# Fitting a nanobody to the protein component of ribonuclease P

The target is the protein component of ribonuclease P from Pseudomonadota, part of the enzyme that trims precursor tRNAs. The site spans helices, strands and loops, mixing arginines and lysines with nonpolar patches.

Target sequence: MPFQSAQRLRHKSEFDRVYREARRCGDAYFAIASCNTGRAFPRLGLSIAGRIVGNAVRRNRIKRLIRESFRQHQHELPPVDIVVNARSGARTADNAAIVRSLEKHWRTVIKQCASS

Starting nanobody (VHH): EVQLLESGGGLVQPGGSLRLSCAASGFTIYYYLMSWVRQAPGKGPEWVSAIYPFFGMADYADSVKGRFTISRDNSKNTLYLQMNSLRAEDTAVYYCAKTDHYDDEETSYRGQGTLVTVSS

Modelled complex:
Amino acid sequence: MPFQSAQRLRHKSEFDRVYREARRCGDAYFAIASCNTGRAFPRLGLSIAGRIVGNAVRRNRIKRLIRESFRQHQHELPPVDIVVNARSGARTADNAAIVRSLEKHWRTVIKQCASS
Amino acid sequence: EVQLLESGGGLVQPGGSLRLSCAASGFTIYYYLMSWVRQAPGKGPEWVSAIYPFFGMADYADSVKGRFTISRDNSKNTLYLQMNSLRAEDTAVYYCAKTDHYDDEETSYRGQGTLVTVSS
Repeated sequence: MPFQSAQRLRHKSEFDRVYREARRCGDAYFAIASCNTGRAFPRLGLSIAGRIVGNAVRRNRIKRLIRESFRQHQHELPPVDIVVNARSGARTADNAAIVRSLEKHWRTVIKQCASS
Repeated sequence: EVQLLESGGGLVQPGGSLRLSCAASGFTIYYYLMSWVRQAPGKGPEWVSAIYPFFGMADYADSVKGRFTISRDNSKNTLYLQMNSLRAEDTAVYYCAKTDHYDDEETSYRGQGTLVTVSS
């Protein structure tokens, strides 16, 4: 299923809204905030600082892995806005570790939405 | 106007402690990724620590983990770095930084820095 531009958080005000209303999960690789919306589909915002994850190349790699994982799992996700922050643990993680962490967090987001 | 004013640097012996402060104006630090970055003489910038917007999670470079603590006082709009067990390799100019890194944007604003010298 393609990742469409309507599914993307782009502006600081959108990120700030999620932070104010969020439920949170995370590990050494990611900190994730999510909040319910009135929409019919999930949205994804990325908050990845190059200095924390290493450099611009690593930042772009991590962004790509997150977007791909979201795209593959979006049919399971509730209609929440999700902000993903990369933490310093992601700096040295291989692709498999990153993908496993994201899959765990998608399941946590699903569970958090169901228990509201 | 965004301003970041670092202070608290100085000369200290190895094993000593210092607390750096960064007074921020023109924005509210709670909503931004706030960082400490340092630059040793003749070296490139090195990320030290960050405190994340919202609940205030903290991350540290391996070189300072367990010795440094980042914190903030939202009522004073001030970021802190508590530095304990200082070593000669911690000698650097320390900068406070505000980072906008939403989606494809990544820009950073930093202050003028405060010098920390760790020497016998």

Structures and binding outcomes alike are predictions from a modelled interface, not measurements. Residues are numbered sequentially along each chain, not by an antibody scheme. Substitutions are always in the binder, and each round edits the running best, initially the starting design.

## 1. What does Y52N/D104W do?

In CDR2, Tyr52 hydrogen-bonds to target Ala86's backbone and touches Arg87. In CDR3, Asp104 forms salt bridges with target Arg8, Lys63 and Arg67.

Prediction: The modelled interface deteriorates. Asn52 only grazes the target, while Trp104 trades the salt bridges for packing against target Arg10 and Phe15. Either loss could be responsible.

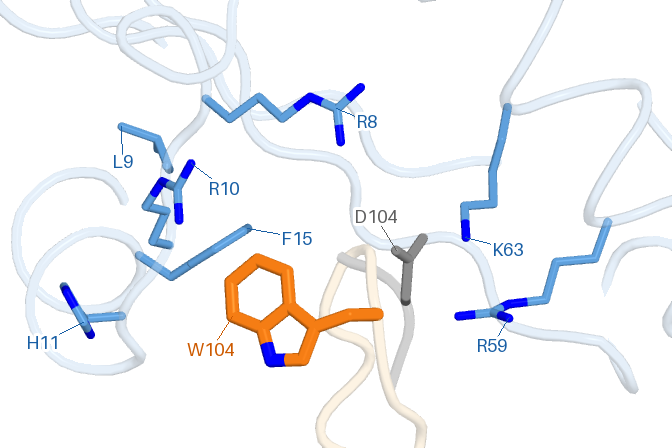
D104W near target Arg8, Arg10, Phe15 and Lys63, with the old side chain gray, the new one orange and target residues blue. In every panel, a dashed line is a polar contact in that particular model; the text follows the consensus of the predictions, so the two can differ.

## 2. How does T99I fare?

Thr99, in CDR3, has no stable target contact.

Prediction: The substitution is expected to be harmful. Ile99 finds no partner either. Nearby, CDR1 shifts from target Lys12 toward Asp16, Tyr19 and Arg20, but the contacts offer no clear explanation.

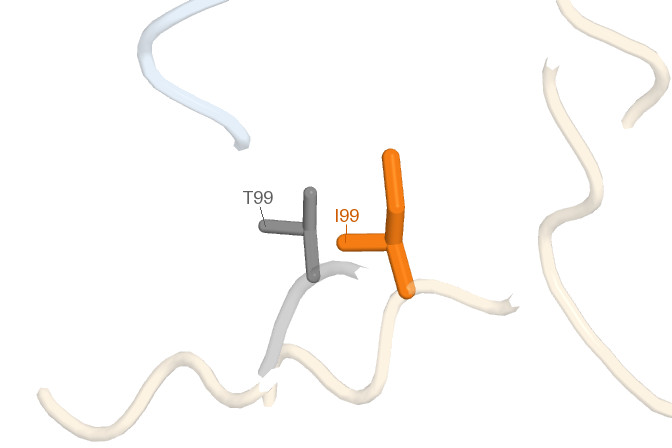
T99I, with no target residue close enough to draw.

## 3. What follows from H101W/E105D?

CDR3's His101 hydrogen-bonds to target Ser47 and lies against Ile48 and Ala49. Binder Glu105 just brushes target Arg59.

Prediction: The interface deteriorates, so the starting design stays. Asp105 behaves like its predecessor, but Trp101 reaches toward target Phe15 and Tyr19, and binder Asp103 loses its backbone bond to target Leu46. The bulky ring may displace the loop.

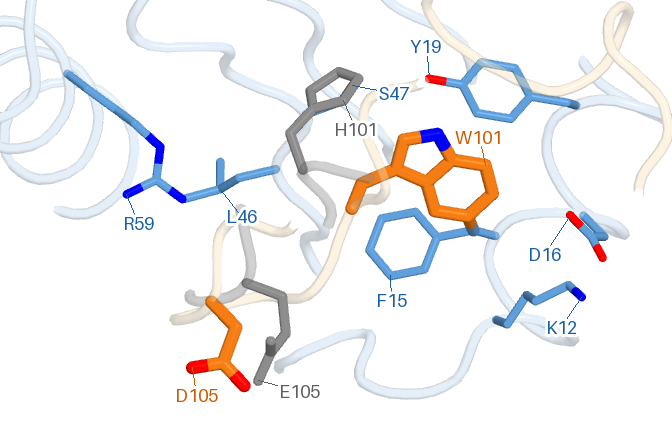
H101W/E105D with target Phe15, Tyr19, Ser47 and Arg59.

## 4. Does S108E matter?

Ser108, in CDR3, makes no lasting contact with the target.

Prediction: The modelled interface improves, and S108E is carried forward. Glu108 packs against target Arg51 and forms a salt bridge with it, probably supplying reach and charge that serine lacks.

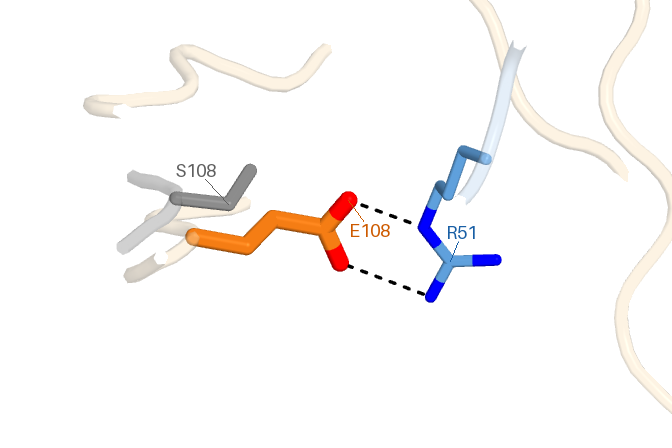
S108E beside target Arg51.

## 5. What happens with A58G?

CDR2's Ala58 only skims target Arg87.

Prediction: The interface deteriorates sharply, although Gly58 gains a backbone hydrogen bond to target Arg87. Contacts alone hardly explain this; glycine's flexibility may loosen CDR2.

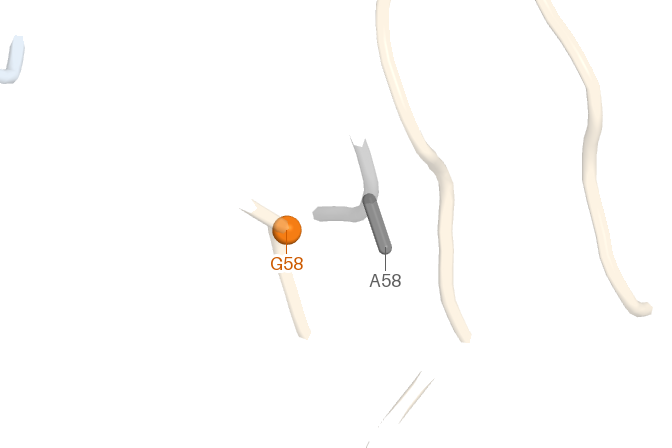
A58G, with no target residue within drawing range.

## 6. How does T99I behave alongside Glu108?

Binder Thr99 still lacks a steady partner.

Prediction: It is again expected to be harmful. Ile99 grazes target Ala49 and Arg51, perhaps too little to offset the hydrogen bonds lost elsewhere, to target Lys12 and Ala86.

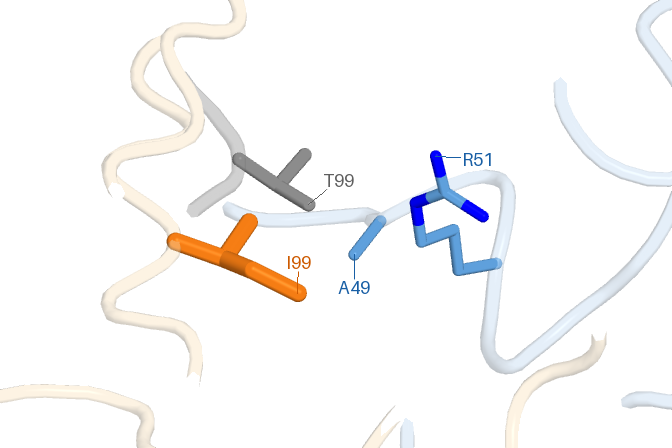
T99I near target Ala49 and Arg51.

## 7. What about T99I/H101A?

Binder Thr99 remains unengaged, while His101 lies along target Ser47 to Ala49 and hydrogen-bonds to Ser47 and Arg59.

Prediction: The modelled interface improves, and both substitutions join the running best. Ile99 now rests on target Ala49, and Ala101 bonds to target Ser47 through its backbone. Only H101A separates this from round 6, so it makes the difference here, possibly by letting the loop settle closer.

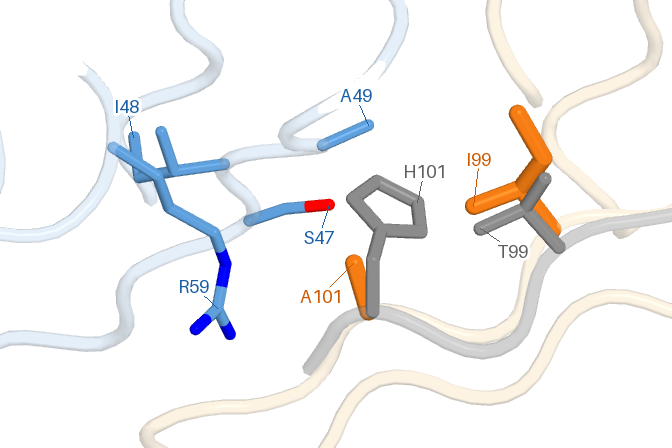
T99I/H101A with target Ser47, Ile48, Ala49 and Arg59.

## 8. What does Y30L/M57F change?

CDR1's Tyr30 has no steady contact, and CDR2's Met57 touches target Ala31 and Arg87.

Prediction: The pair is computed to be helpful and is kept. Leu30 stays unengaged, while Phe57 retains methionine's partners and adds target Gly26. The ring's broader packing is a plausible cause, though neither substitution is tested alone.

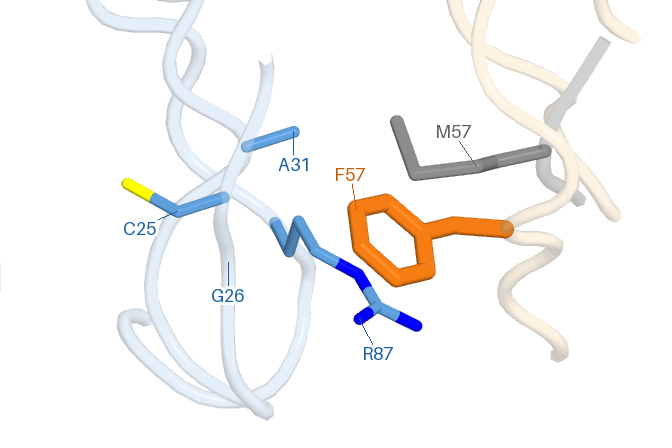
M57F beside target Gly26, Ala31 and Arg87.

## 9. Where does F57Y/D104G lead?

Binder Phe57 covers target Gly26, Ala31 and Arg87; Asp104 pairs with target Arg8, Lys63 and Arg67.

Prediction: The interface holds level, and the running best stays. Tyr57 adds a hydrogen bond to target Gly26's backbone, while Gly104 gives up the salt bridges. The effects may cancel, or those bridges may contribute little.

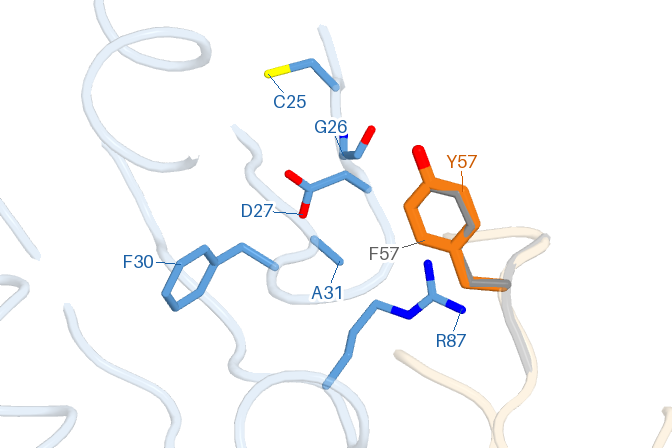
F57Y with target Gly26, Ala31 and Arg87.

## 10. How does I99D/A101N compare?

Binder Ile99 touches target Ala49, and Ala101 sits against target Ser47.

Prediction: The pair looks harmless but is not adopted. Asp99 forms a salt bridge with target Arg51, and Asn101 adds a side-chain hydrogen bond to target Ser47. Packing lost at target Ile52 may offset these gains.

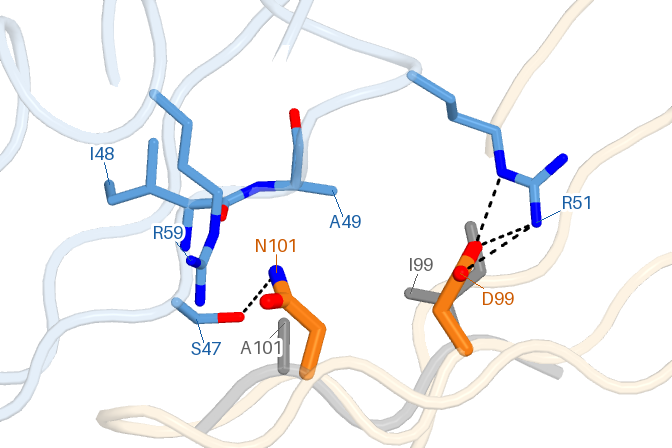
I99D/A101N near target Ser47, Ala49 and Arg51.

## 11. What is the effect of Y52A/D59Q?

Binder Tyr52 now nestles against target Ile52, Asn85 and Arg87. Asp59, also in CDR2, forms a salt bridge with target Arg87 and bonds to Ser88's backbone.

Prediction: The modelled interface deteriorates badly. Ala52 loses touch with the target, and Gln59 keeps the backbone bond but not the salt bridge. Removing both a ring and a charge from around target Arg87 is the likely cost.

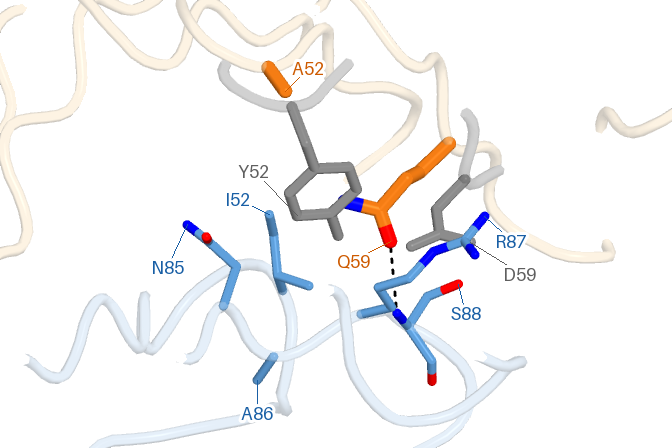
Y52A/D59Q with target Ile52, Asn85, Arg87 and Ser88.

## 12. What comes of F57E/E105R?

Binder Phe57 lies over target Gly26, Ala31 and Arg87, while Glu105 scarcely reaches target Arg59.

Prediction: There is little net change, and neither is kept. Glu57 still touches target Ala31 and Arg87 and gains a salt bridge to Arg24, which may compensate for the ring. Arg105 makes no stable contact.

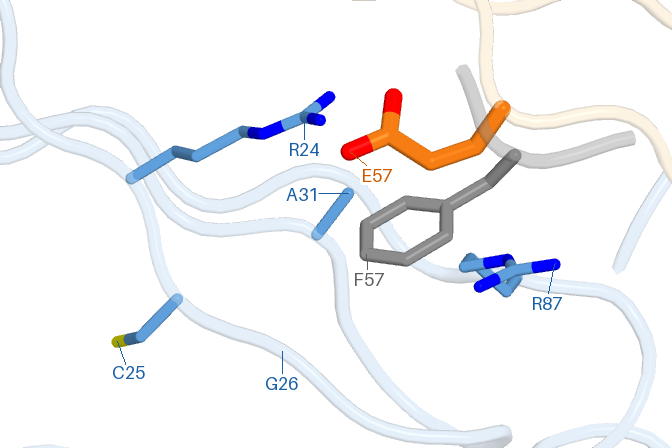
F57E near target Arg24, Ala31 and Arg87.

## 13. What does A101K do?

Binder Ala101 touches target Ser47 and bonds to it through the backbone.

Prediction: Lysine is expected to be harmful. It keeps that bond and adds packing against target Ile48 and Ala49, but brings positive charge close to target Arg59 and Lys63. Repulsion probably outweighs the extra contact.

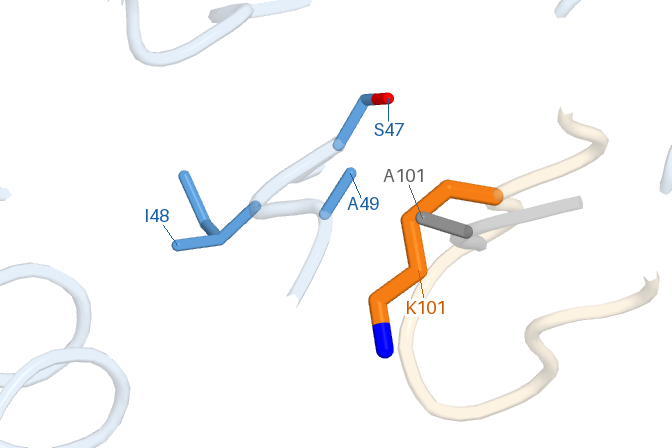
A101K beside target Ser47, Ile48 and Ala49.

## 14. Does P53N/Y102M matter?

CDR2's Pro53 rests on target Tyr19, and CDR3's Tyr102 on target Lys12 and Phe15.

Prediction: The pair appears harmless, leaving the running best in place. Asn53 and Met102 keep the same partners, suggesting that neither ring is essential.

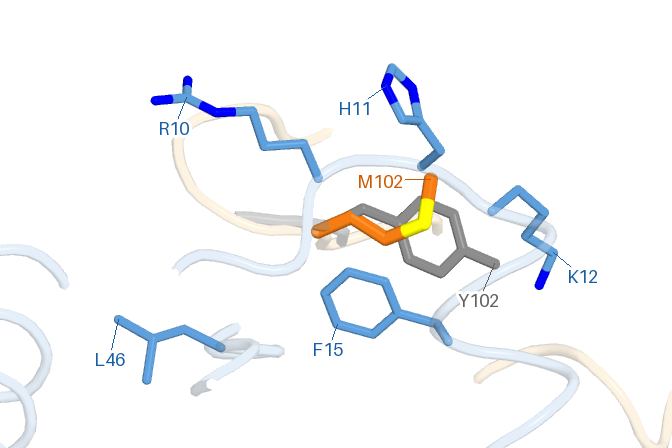
Y102M with target Lys12 and Phe15.

## 15. How does A50I/D103E fare?

CDR2's Ala50 touches target Ile52. CDR3's Asp103 forms salt bridges with target Arg8, Arg10 and Arg67, and its backbone bonds to Leu46 and Arg59.

Prediction: The interface comes out about even, so neither is carried forward. Ile50 still meets target Ile52. Glu103 keeps the backbone bonds and the bridge to target Arg67, and new contacts with Phe15 and Leu46 may balance the lost bridges.

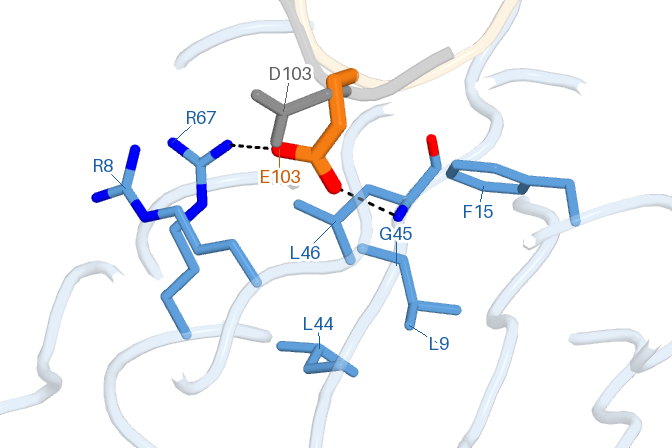
D103E near target Arg8, Phe15, Leu46 and Arg67.

## 16. What happens with Y52D/F54N?

Binder Tyr52 contacts target Ile52, Asn85 and Arg87; its CDR2 neighbor Phe54 leans on target Tyr19 and Arg20.

Prediction: The pair is computed to be very harmful. Asp52 merely brushes target Ala31, while Asn54 touches target Tyr19 and hydrogen-bonds to Arg24. The new bonds apparently cannot replace the aromatic packing.

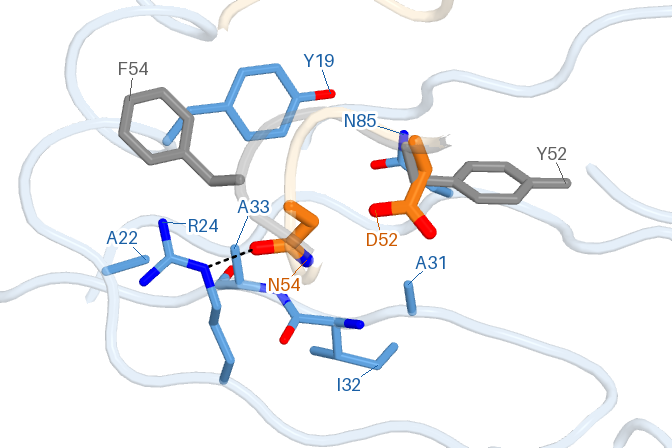
Y52D/F54N with target Tyr19, Arg24, Ala31 and Asn85.

## 17. What follows from F55Y/A101F?

CDR2's Phe55 packs against target Arg24, Ala31 and Ile32, and binder Ala101 bonds to target Ser47.

Prediction: The modelled interface deteriorates steeply. Tyr55 gains hydrogen bonds to the backbone of target Ile32 and Ala33, while Phe101 spreads over target Ser47 to Ala49 but loses its backbone bond. Crowding at 101 would fit round 3, though Tyr55 may share the blame.

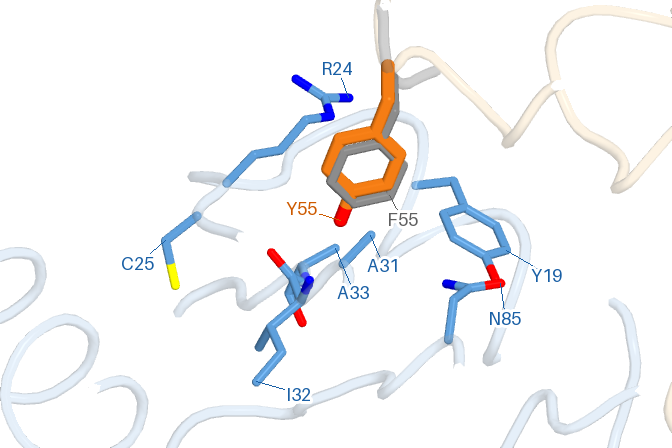
F55Y beside target Arg24, Ala31, Ile32 and Ala33.

## The resulting design

The overall best comes from round 8 and carries Y30L/M57F/T99I/H101A/S108E. Its interface is confidently modelled and predicted to be far better than the starting one.

Final sequence: EVQLLESGGGLVQPGGSLRLSCAASGFTILYYLMSWVRQAPGKGPEWVSAIYPFFGFADYADSVKGRFTISRDNSKNTLYLQMNSLRAEDTAVYYCAKIDAYDDEETEYRGQGTLVTVSS

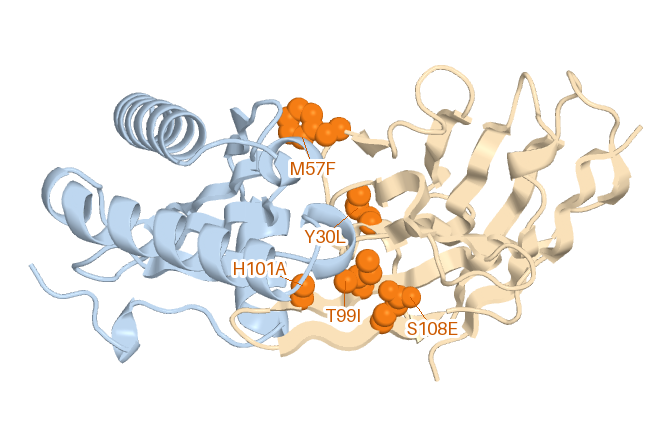
The final complex, with the target pale blue, the binder pale orange and side chains that differ from the start as orange spheres.

## What this target wants from a binder

The predictions favor an aromatic CDR2. Binder Phe54, Phe55 and Phe57 cover the surface around target Tyr19, Arg24 and Ala31, while binder Tyr52 and Asp59 hold target Arg87. Every design lacking Tyr52 fares worse, although each has a second substitution. Position 57 is more permissive, accepting tyrosine or glutamate in the pairs tried.

In CDR3, they favor acidic side chains facing the target's positive charges. The clearest case is binder Glu108 against target Arg51. Binder Asp103, Asp104 and Glu106 also form salt bridges, though those of Asp104 can be lost without net harm alongside F57Y. Position 101 does best small and uncharged, as alanine paired with Ile99 or asparagine with Asp99.

The models argue against lysine at binder position 101 and, less directly, large rings there, as well as glycine at 58 and Ile99 while His101 remains. They also caution against trading CDR2's aromatic packing at 52 and 54 for small polar side chains, even when new hydrogen bonds appear.